The target is a bacterial KTSC domain-containing protein.

Target sequence: MTLFKKIPVTFADKDYEIRVLYDDASIHVIAFLNNHPANGYRYQIKIPTEFDVERVLGTDVVEELVEMSKNDIIEKRWENLLKVMHENKQRK

Starting nanobody, numbered sequentially along the chain: QVQLQESGGGLVQAGGSLRLSCAASGSKISRYQVGWYRQAPGKQRELVAVIILKTPFYADSVKGRFTISRDNAKNTVYLQMDSLRPEDTAVYYCNAIDRPGDGDEYWGQGTQVTVSS

Predicted complex (target, then binder):
């Protein structure tokens, strides 16, 4: 995987970093906090073999994925998911 | 699990237009990366168009003539085909890839498009 972009996002006194990674077949957008994945949500786009991935990287698709990842951070979706998973394990 | 149903195929004269529909059920189409593929007799299936989030991408052979679009309220993806040529004759398939997962793929049954000279 090749790194395309890093986008810093500060929210609730935490410094997140959204990383956009790619290869010939896919684009991945992953949020990090303290150099660890900050959520269980990875956004993946599969690039058809007929297309050049660089063509997709030059469009609004990357910005749109980054905004989706920012919204996950602001809505605390990862933190809420971890709470649900922990509560389900505690029930057993 | 999404189920896909194509419609809108048929016979049309060269230079004519058709609009294909890919209606989704069982899941919201907005969750998926949706594309149109086609397969002519004796040829391998080839990509026609894909919509990635809000951005369309086209094969060079159809660029400027075909338009892919999504209507989330109708849970449907469209392929508007203008300036049709005999070489566009094929079975057209809708494909959906689940973005937030392992990329599971779903296919429709296909719809025939025949362009006469």
């Amino acid at each position: 995987m090749t790194l395309f972009k890093k986008i810093p996002v500060t929210f609730a006194d935490k410094d997140y970093e959204i990383r956009v990674l790619y290869d010939d077949a896919s684009i991945h957008v992953i949020a990090f906090l303290n150099n660890h994945p900050a959520n269980g949500y990875r956004y993946q786009i599969k690039i058809p073999t007929e297309f050049d991935v660089e063509r997709v990287l030059g469009t609004d698709v990357v910005e749109e994925l980054v905004e989706m990842s920012k919204n996950d951070i602001i809505e605390k979706r990862w933190e809420n998911l971890l709470k649900v998973m922990h509560e389900n394990k505690q029930r057993k | 699990q999404v189920q896909l149903q194509e419609s809108g195929g048929g016979l049309v004269q060269a230079g004519g237009s058709l609009r294909l529909s890919c209606a989704a059920s069982g899941s919201k189409i907005s969750r998926y990366q949706v594309g149109w593929y086609r397969q002519a007799p004796g040829k391998q299936r080839e990509l026609v168009a894909v919509i990635i989030l809000k951005t369309p991408f086209y094969a060079d052979s159809v660029k400027g003539r075909f338009t892919i679009s999504r209507d989330n309220a109708k849970n449907t993806v469209y392929l508007q085909m203008d300036s049709l040529r005999p070489e566009d004759t094929a079975v057209y398939y809708c494909n959906a890839i689940d973005r937030p997962g392992d990329g599971d793929e779903y296919w429709g049954q296909g719809t025939q498009v025949t362009v006469s000279s």

Every structure and binding effect described here is predicted by computation, not measured.

Problem: In trial 1, the starting nanobody is the reference. Its CDR1 residue Gln33 hydrogen-bonds to the backbone of target Lys46. Is it correct to say that Gln33→Tyr outperforms the reference in predicted binding?

Solution: Incorrect; it underperforms. The variant cannot be placed reliably on the target. A rigid ring may be unable to reproduce glutamine's bond to the backbone.

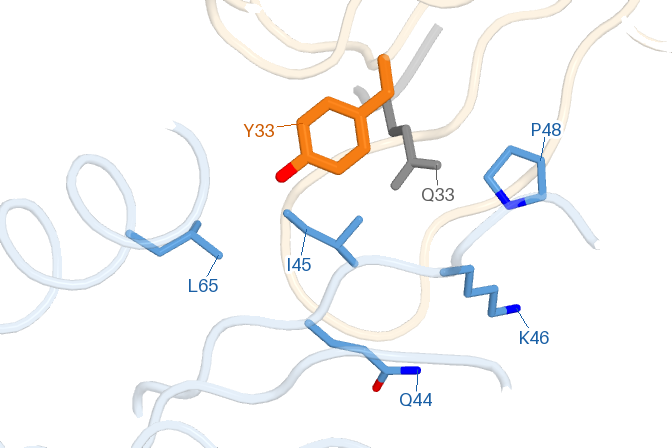
Gln33→Tyr near target Ile45, Lys46 and Pro48, with the old side chain gray, the new one orange and target residues blue. Only one of the repeated predictions is pictured each time, with dashes for its possible hydrogen bonds; a bond that most other predictions lack is treated as absent in the text.

Problem: Trial 2 changes the same partner of the target's Lys46 backbone. State whether Gln33→Glu is favourable or unfavourable for predicted binding.

Solution: Unfavourable, and again the binding position is uncertain. Glutamate keeps glutamine's shape, so the added charge or the missing amide hydrogen-bond donor may be responsible.

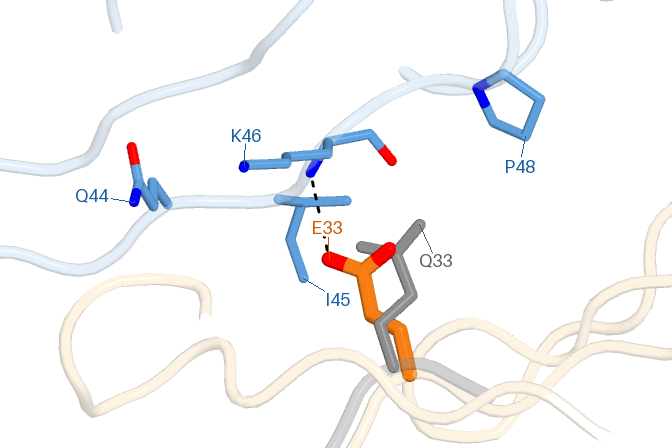
Gln33→Glu with target Gln44, Ile45, Lys46 and Pro48.

Problem: Trial 3 makes Lys28→Pro/Pro100→Ile. Lys28, in CDR1, has no lasting target contact, and Pro100, in CDR3, grazes target Arg42. Would swapping the reference for this variant improve predicted binding?

Solution: Yes, an improvement, and it becomes the reference. Pro28 makes no steady contact either, but Ile100 rests against target Tyr43, and binder Arg99 gains a backbone-to-backbone hydrogen bond with target Gln44. CDR3 seems to fit this target strand better, though neither substitution can be credited alone.

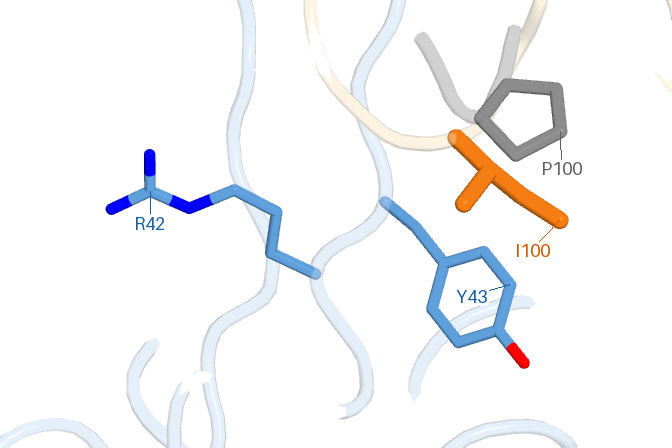
Pro100→Ile with target Arg42 and Tyr43.

Problem: Trial 4 makes Leu53→Asn/Asp102→Glu. Leu53, in CDR2, lies against Glu64 and Leu65 of a target helix, while Asp102, in CDR3, brushes target Gln44. Is the variant predicted to hold onto the target as well as before?

Solution: No, it holds on less well. Asn53 hydrogen-bonds to Glu64 but loses Leu65, and Glu102 remains marginal. The polar bond may not repay the lost hydrophobic contact, although either substitution could contribute.

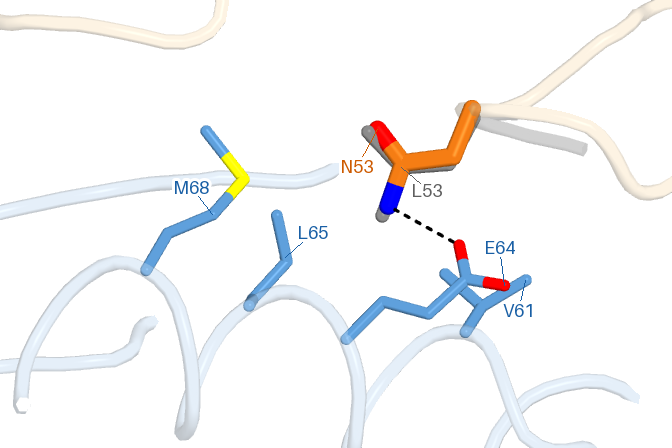
Leu53→Asn with target Val61, Glu64, Leu65 and Met68.

Problem: Trial 5 tests Gln33→Glu in the updated reference, where Gln33 still bonds to the target's Lys46 backbone. Is it correct that this variant is predicted to outperform the reference?

Solution: Incorrect; it underperforms. Glu33 keeps a hydrogen bond to that backbone and leans on Lys46, while binder Arg99 gains contact with target Ile45. These contacts do not explain the decline; partly burying a charge may be costly.

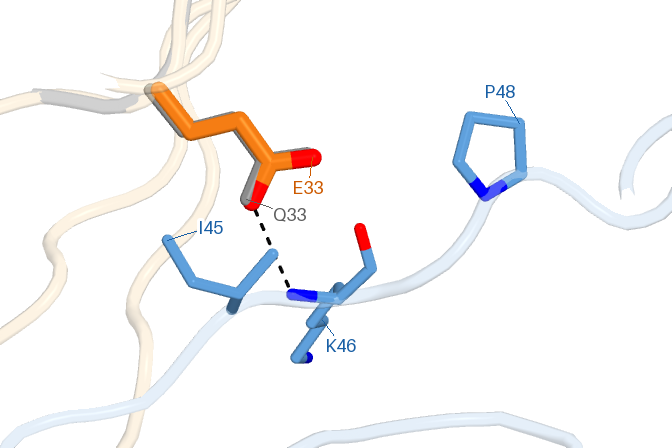
Gln33→Glu with target Ile45, Lys46 and Pro48.

Problem: Trial 6 changes only CDR3's Asp102, which just reaches target Gln44. State whether Asp102→Thr is favourable or unfavourable for predicted binding.

Solution: Neither; it looks neutral, and the reference stays. Thr102 meets Gln44 just as lightly, suggesting that the charge here matters little.

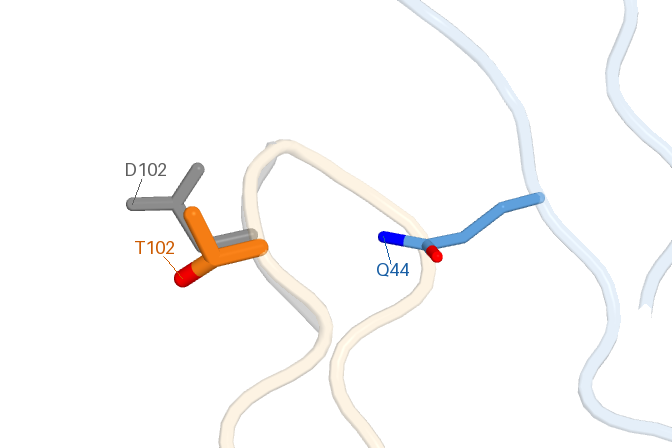
Asp102→Thr with target Gln44.

Problem: Trial 7 concerns CDR2's Thr55, which sits against target Thr59 and Val61. Would swapping the reference for the Thr55→Asp variant improve predicted binding?

Solution: No, a setback. Asp55 keeps Val61, which binder Leu53 now also touches, but loses Thr59 and lies close to target Asp60. Repulsion between the two carboxylates is a likely cost.

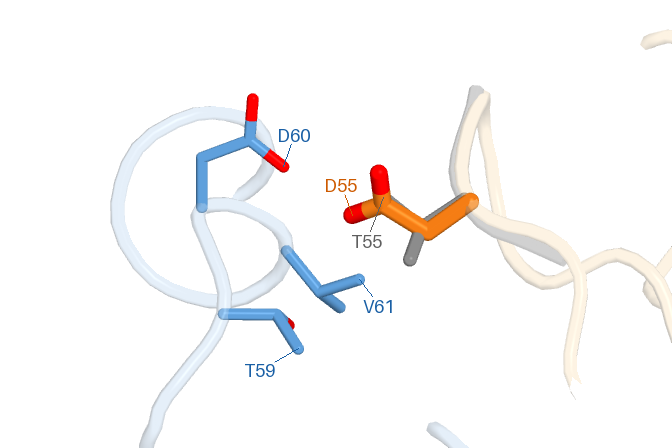
Thr55→Asp with target Thr59, Asp60 and Val61.

Problem: In trial 8, CDR2's Val50 makes only glancing contact with Pro48 and Phe51 in a target loop. Is the Val50→Leu variant predicted to hold on as well as before?

Solution: Yes, and even better, so it becomes the reference. Leu50 settles against both residues. Its longer hydrophobic side chain probably fills space that valine leaves open.

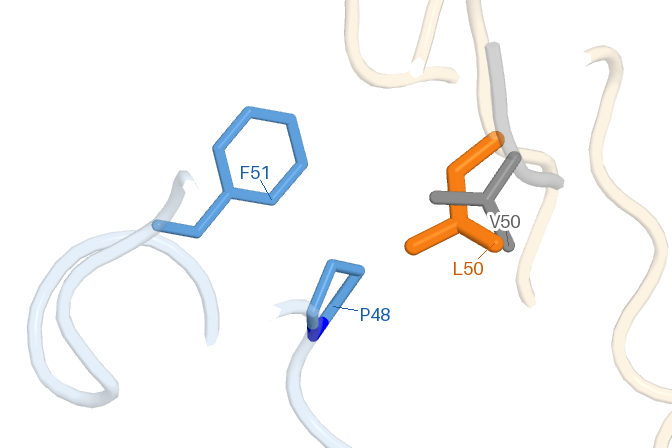
Val50→Leu with target Pro48 and Phe51.

Problem: Trial 9 applies Gln33→Glu with Leu50 in place and Gln33 still bonded to the target's Lys46 backbone. Is it correct that the variant beats the reference in predicted binding?

Solution: Incorrect; it underperforms. The hydrogen bond persists, but binder Arg99 loses contact with target Tyr43. Glutamate has fared worse in each background, suggesting a preference for the neutral amide despite the nearby lysine.

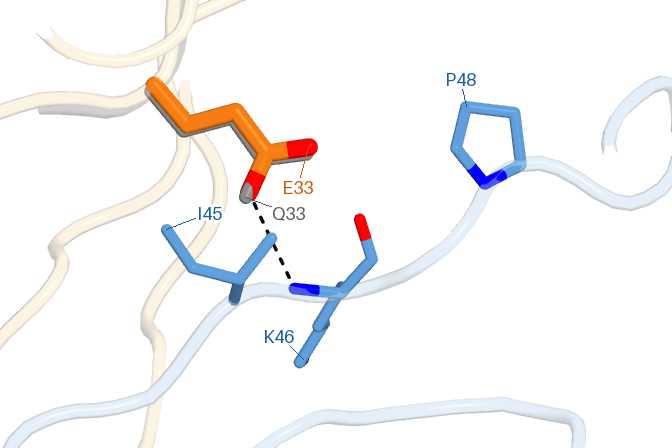
Gln33→Glu beside target Ile45, Lys46 and Pro48.

Problem: In trial 10, CDR2's Lys54 lies along target Glu64 and forms a salt bridge with it. State whether Lys54→Ser is favourable or unfavourable for predicted binding.

Solution: Neither; it looks neutral, and Lys54 stays. Ser54 hydrogen-bonds to Glu64 instead. Salt bridges exposed to water often add little, which may be why a small polar residue suffices.

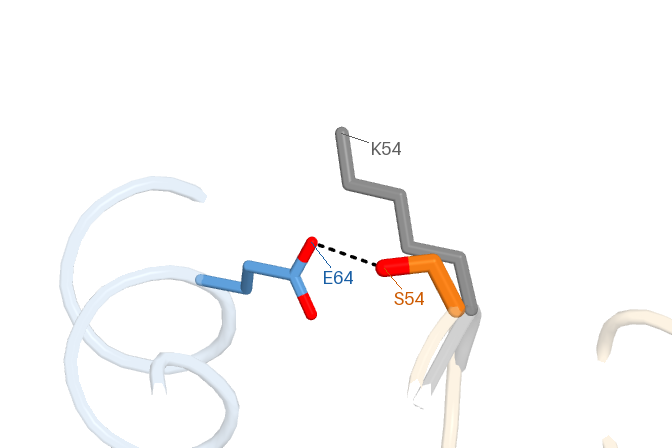
Lys54→Ser with target Glu64.

Problem: Trial 11 changes CDR3's Gly103, which skims target Gln44 and Lys46. Would swapping the reference for the Gly103→Leu variant improve predicted binding?

Solution: No, a large setback. Leu103 presses against Gln44 and binder Glu105 gains a salt bridge with Lys46, but binder Arg99 loses target Tyr43 and Leu65. The loop may need glycine's small size or backbone freedom to sit properly.

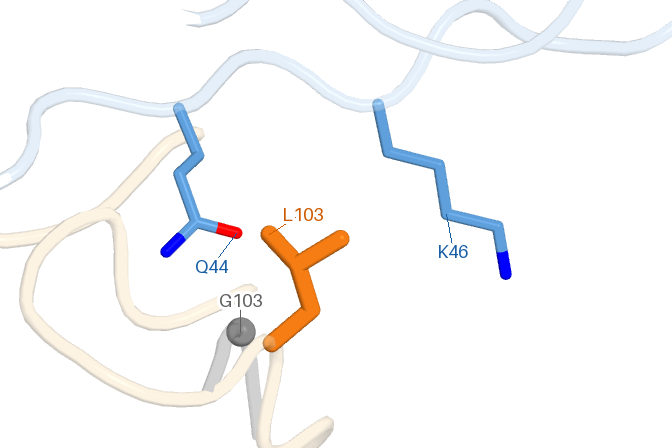
Gly103→Leu with target Gln44 and Lys46.

Problem: Trial 12 makes Gln33→Trp/Ile97→Trp. Gln33 bonds to the backbone of target Lys46, and CDR3's Ile97 rests against that same residue. Is the variant predicted to hold on as well as before?

Solution: No, it holds on far less well, and no reliable arrangement of the complex emerges. Two bulky rings probably crowd the space around Lys46, though their separate effects are unknown.

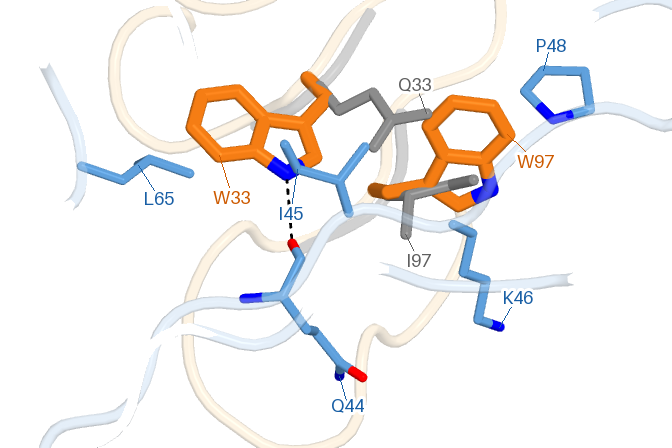
Gln33→Trp/Ile97→Trp with target Gln44, Ile45, Lys46, Pro48 and Leu65.

Problem: In trial 13, CDR2's Ile52 nestles against target Ile45 and Val61. Is it correct that Ile52→Leu outperforms the reference in predicted binding?

Solution: Incorrect; it underperforms by a wide margin. Leu52 keeps both contacts and adds target Val56, yet binder Arg99 loses target Tyr43 and Leu65. The two side chains differ in branching rather than size, so this hydrophobic site appears sensitive to shape.

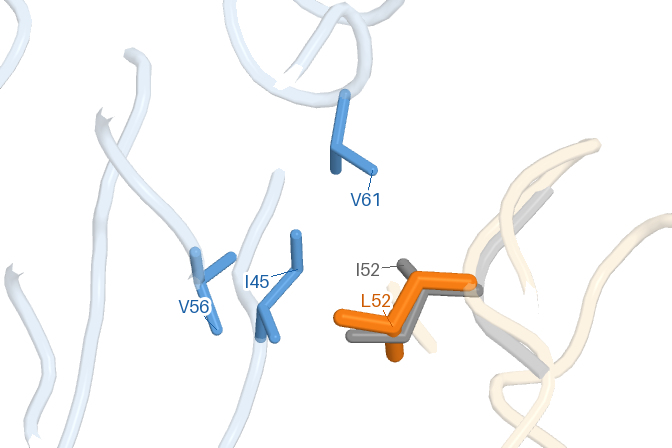
Ile52→Leu with target Ile45, Val56 and Val61.

Problem: In trial 14, CDR3's Arg99 contacts target Tyr43 and Leu65, and its backbone bonds to that of target Gln44. State whether Arg99→Met is favourable or unfavourable for predicted binding.

Solution: Favourable, and this variant becomes the reference. Met99 keeps the backbone bond and lies against target Ile45 instead, while binder Gln33 fits more closely against target Lys46. A flexible, uncharged side chain probably suits these hydrophobic surroundings better than arginine does.

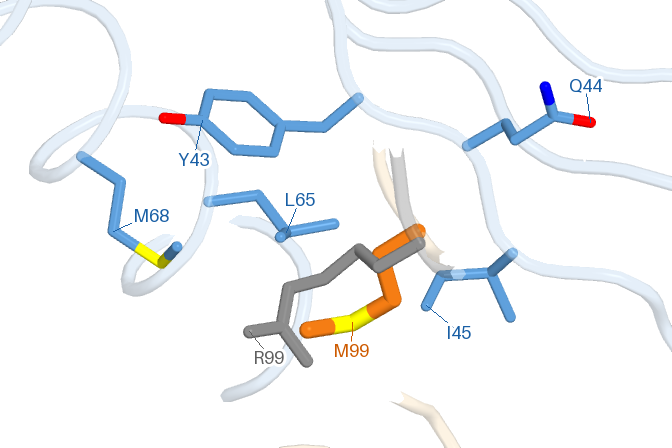
Arg99→Met with target Tyr43, Gln44, Ile45, Leu65 and Met68.

Problem: Trial 15 makes Pro28→Asp/Leu50→Val. Pro28 has no steady target contact, and Leu50 now rests on target Pro48. Would swapping the reference for this variant improve predicted binding?

Solution: No, it's a lateral change, so Pro28 and Leu50 stay. Asp28 finds no lasting partner, Val50 only grazes target Pro48 and Phe51, and binder Gln33 loses its close fit against target Lys46. The contacts do not explain the tie. Leucine's earlier advantage may depend on the background, or Asp28 may offset its loss.

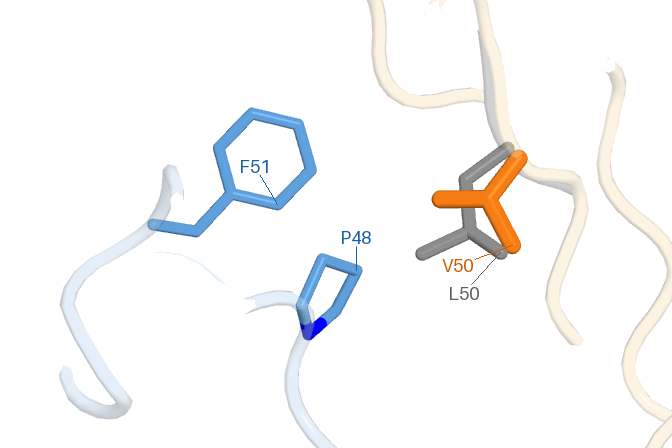
Leu50→Val with target Pro48 and Phe51.

Problem: Trial 16 makes Phe57→Met/Asp98→Glu. Phe57, in CDR2, spans target Phe51, Arg55, Val56 and Thr59, while Asp98, in CDR3, brushes target Gln44. Is the variant predicted to hold on as well as before?

Solution: No, it holds on less well. Met57 retains only Phe51, and Glu98 remains peripheral. Losing the broad aromatic face is the likelier cause, though the substitutions are not separated.

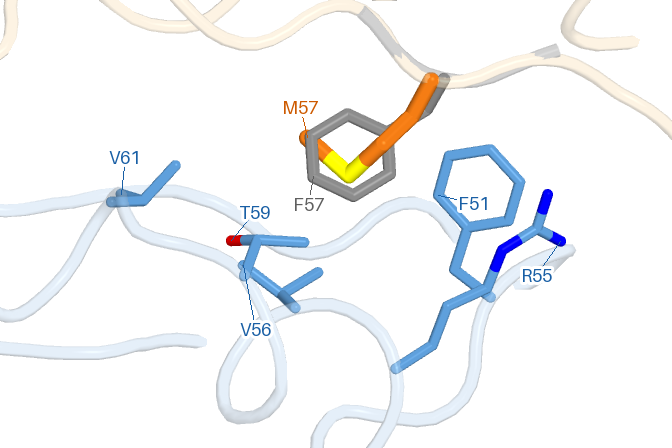
Phe57→Met with target Phe51, Arg55, Val56, Thr59 and Val61.

Problem: Trial 17 makes Phe57→Ile/Asp98→Leu, replacing the same ring on the target's Phe51 patch and the same light contact with target Gln44. Is it correct that this variant outperforms the reference in predicted binding?

Solution: Incorrect; it underperforms. Ile57 keeps target Phe51, Val56 and Thr59 but loses Arg55, and Leu98 hardly engages Gln44. Elsewhere, binder Gln33 reaches target Ile45, the backbone of binder Lys54 bonds to target Glu64, and binder Asp60 forms a salt bridge with target Arg55. These gains may not replace the ring's fit, although Leu98 could also carry a cost.

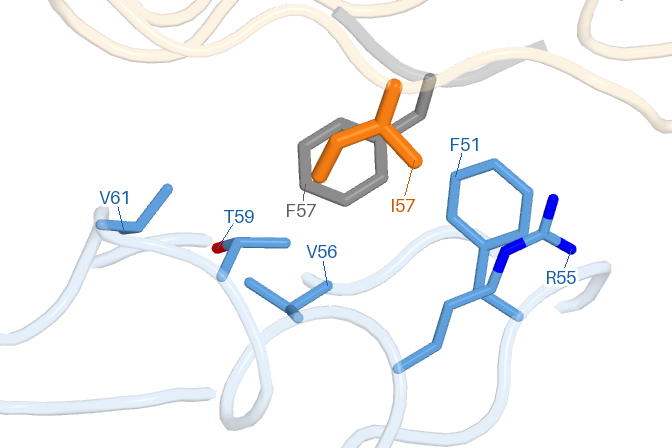
Phe57→Ile with target Phe51, Arg55, Val56, Thr59 and Val61.

Problem: Trial 18 changes Phe57 alone, where it covers target Phe51, Arg55, Val56 and Thr59. State whether Phe57→Pro is favourable or unfavourable for predicted binding.

Solution: Strongly unfavourable. Pro57 makes no lasting contact. The backbone of binder framework residue Leu47 loses its hydrogen bond to target Glu50, and binder Thr55 leaves target Thr59. New hydrogen bonds from binder Lys54 and Thr55 to target Glu64 do not compensate. Proline probably both vacates the patch and distorts the binder's backbone.

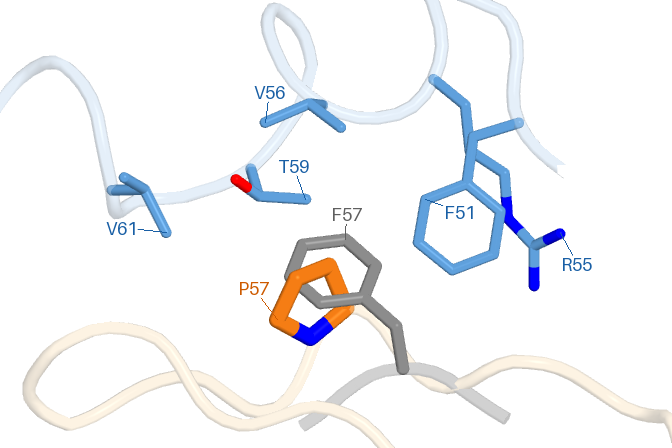
Phe57→Pro with target Phe51, Arg55, Val56, Thr59 and Val61.

Problem: Trial 19 makes Leu53→His/Gly101→Leu. Leu53 lies against target Glu64, Leu65 and Met68, and the backbone of CDR3's Gly101 bonds to target Gln44. Would swapping the reference for this variant improve predicted binding?

Solution: No, a setback. Leu101 keeps the backbone bond, but His53 loses Leu65. Binder Thr55 gains a hydrogen bond to Glu64, while binder Gln33 and Phe57 loosen against target Lys46 and Arg55, respectively. As with asparagine, a more polar residue at 53 may suit the helix poorly, but the accompanying substitution leaves this uncertain.

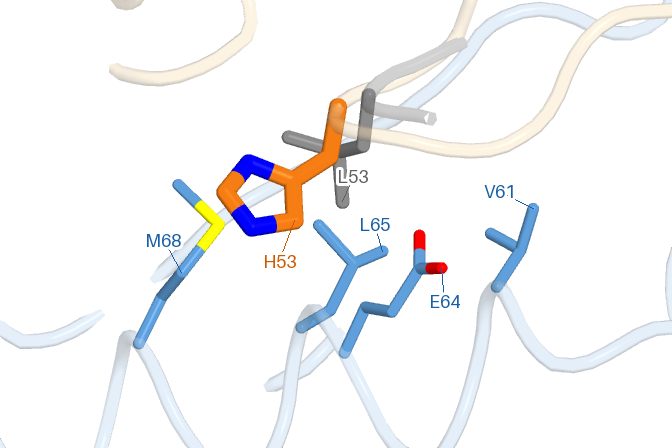
Leu53→His with target Val61, Glu64, Leu65 and Met68.

The best design is the reference from trial 14, carrying Lys28→Pro/Val50→Leu/Arg99→Met/Pro100→Ile. Its interface is confidently modelled, and its predicted binding is far better than the starting nanobody's.

Final sequence: QVQLQESGGGLVQAGGSLRLSCAASGSPISRYQVGWYRQAPGKQRELVALIILKTPFYADSVKGRFTISRDNAKNTVYLQMDSLRPEDTAVYYCNAIDMIGDGDEYWGQGTQVTVSS

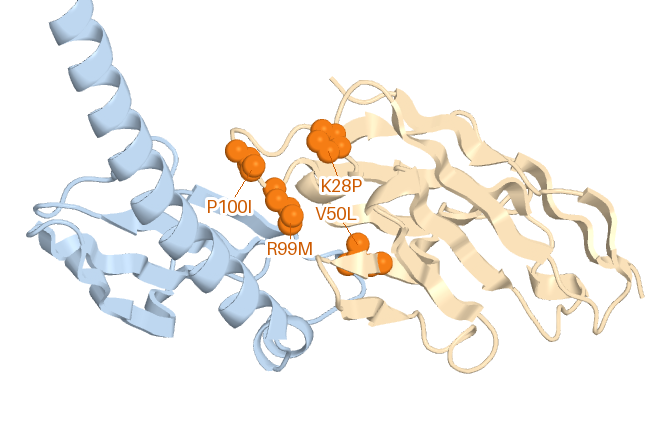
The final complex, with the target pale blue, the binder pale orange and side chains that differ from the start as orange spheres.

Against this target, the predictions favour well-fitted hydrophobic side chains supported by backbone hydrogen bonds. In CDR2, they favour branched Ile52 against target Ile45 and Val61, aromatic Phe57 across the target's Phe51 patch, and uncharged Thr55 near target Asp60. Hydrophobic Leu53 probably suits the helix at target Leu65 and Met68. Binder Leu47 and Leu50 cover the target's Pro48 loop, though leucine's advantage at 50 is not seen in every comparison.

Along the target strand from Tyr43 to Lys46, the predictions favour a neutral amide at binder position 33, methionine at 99 and probably isoleucine at 100. Binder Ile97 rests on Lys46, and the backbones of Met99 and Gly101 bond to Gln44. Binder positions 54 and 102 tolerate small polar replacements.

The predictions disfavour acidic residues at binder positions 33 and 55, bulky rings around target Lys46, leucine in place of Ile52 or Gly103, and proline at 57. They favour preserving the existing fit over collecting extra contacts, since several variants gain a hydrogen bond or salt bridge and still fare worse.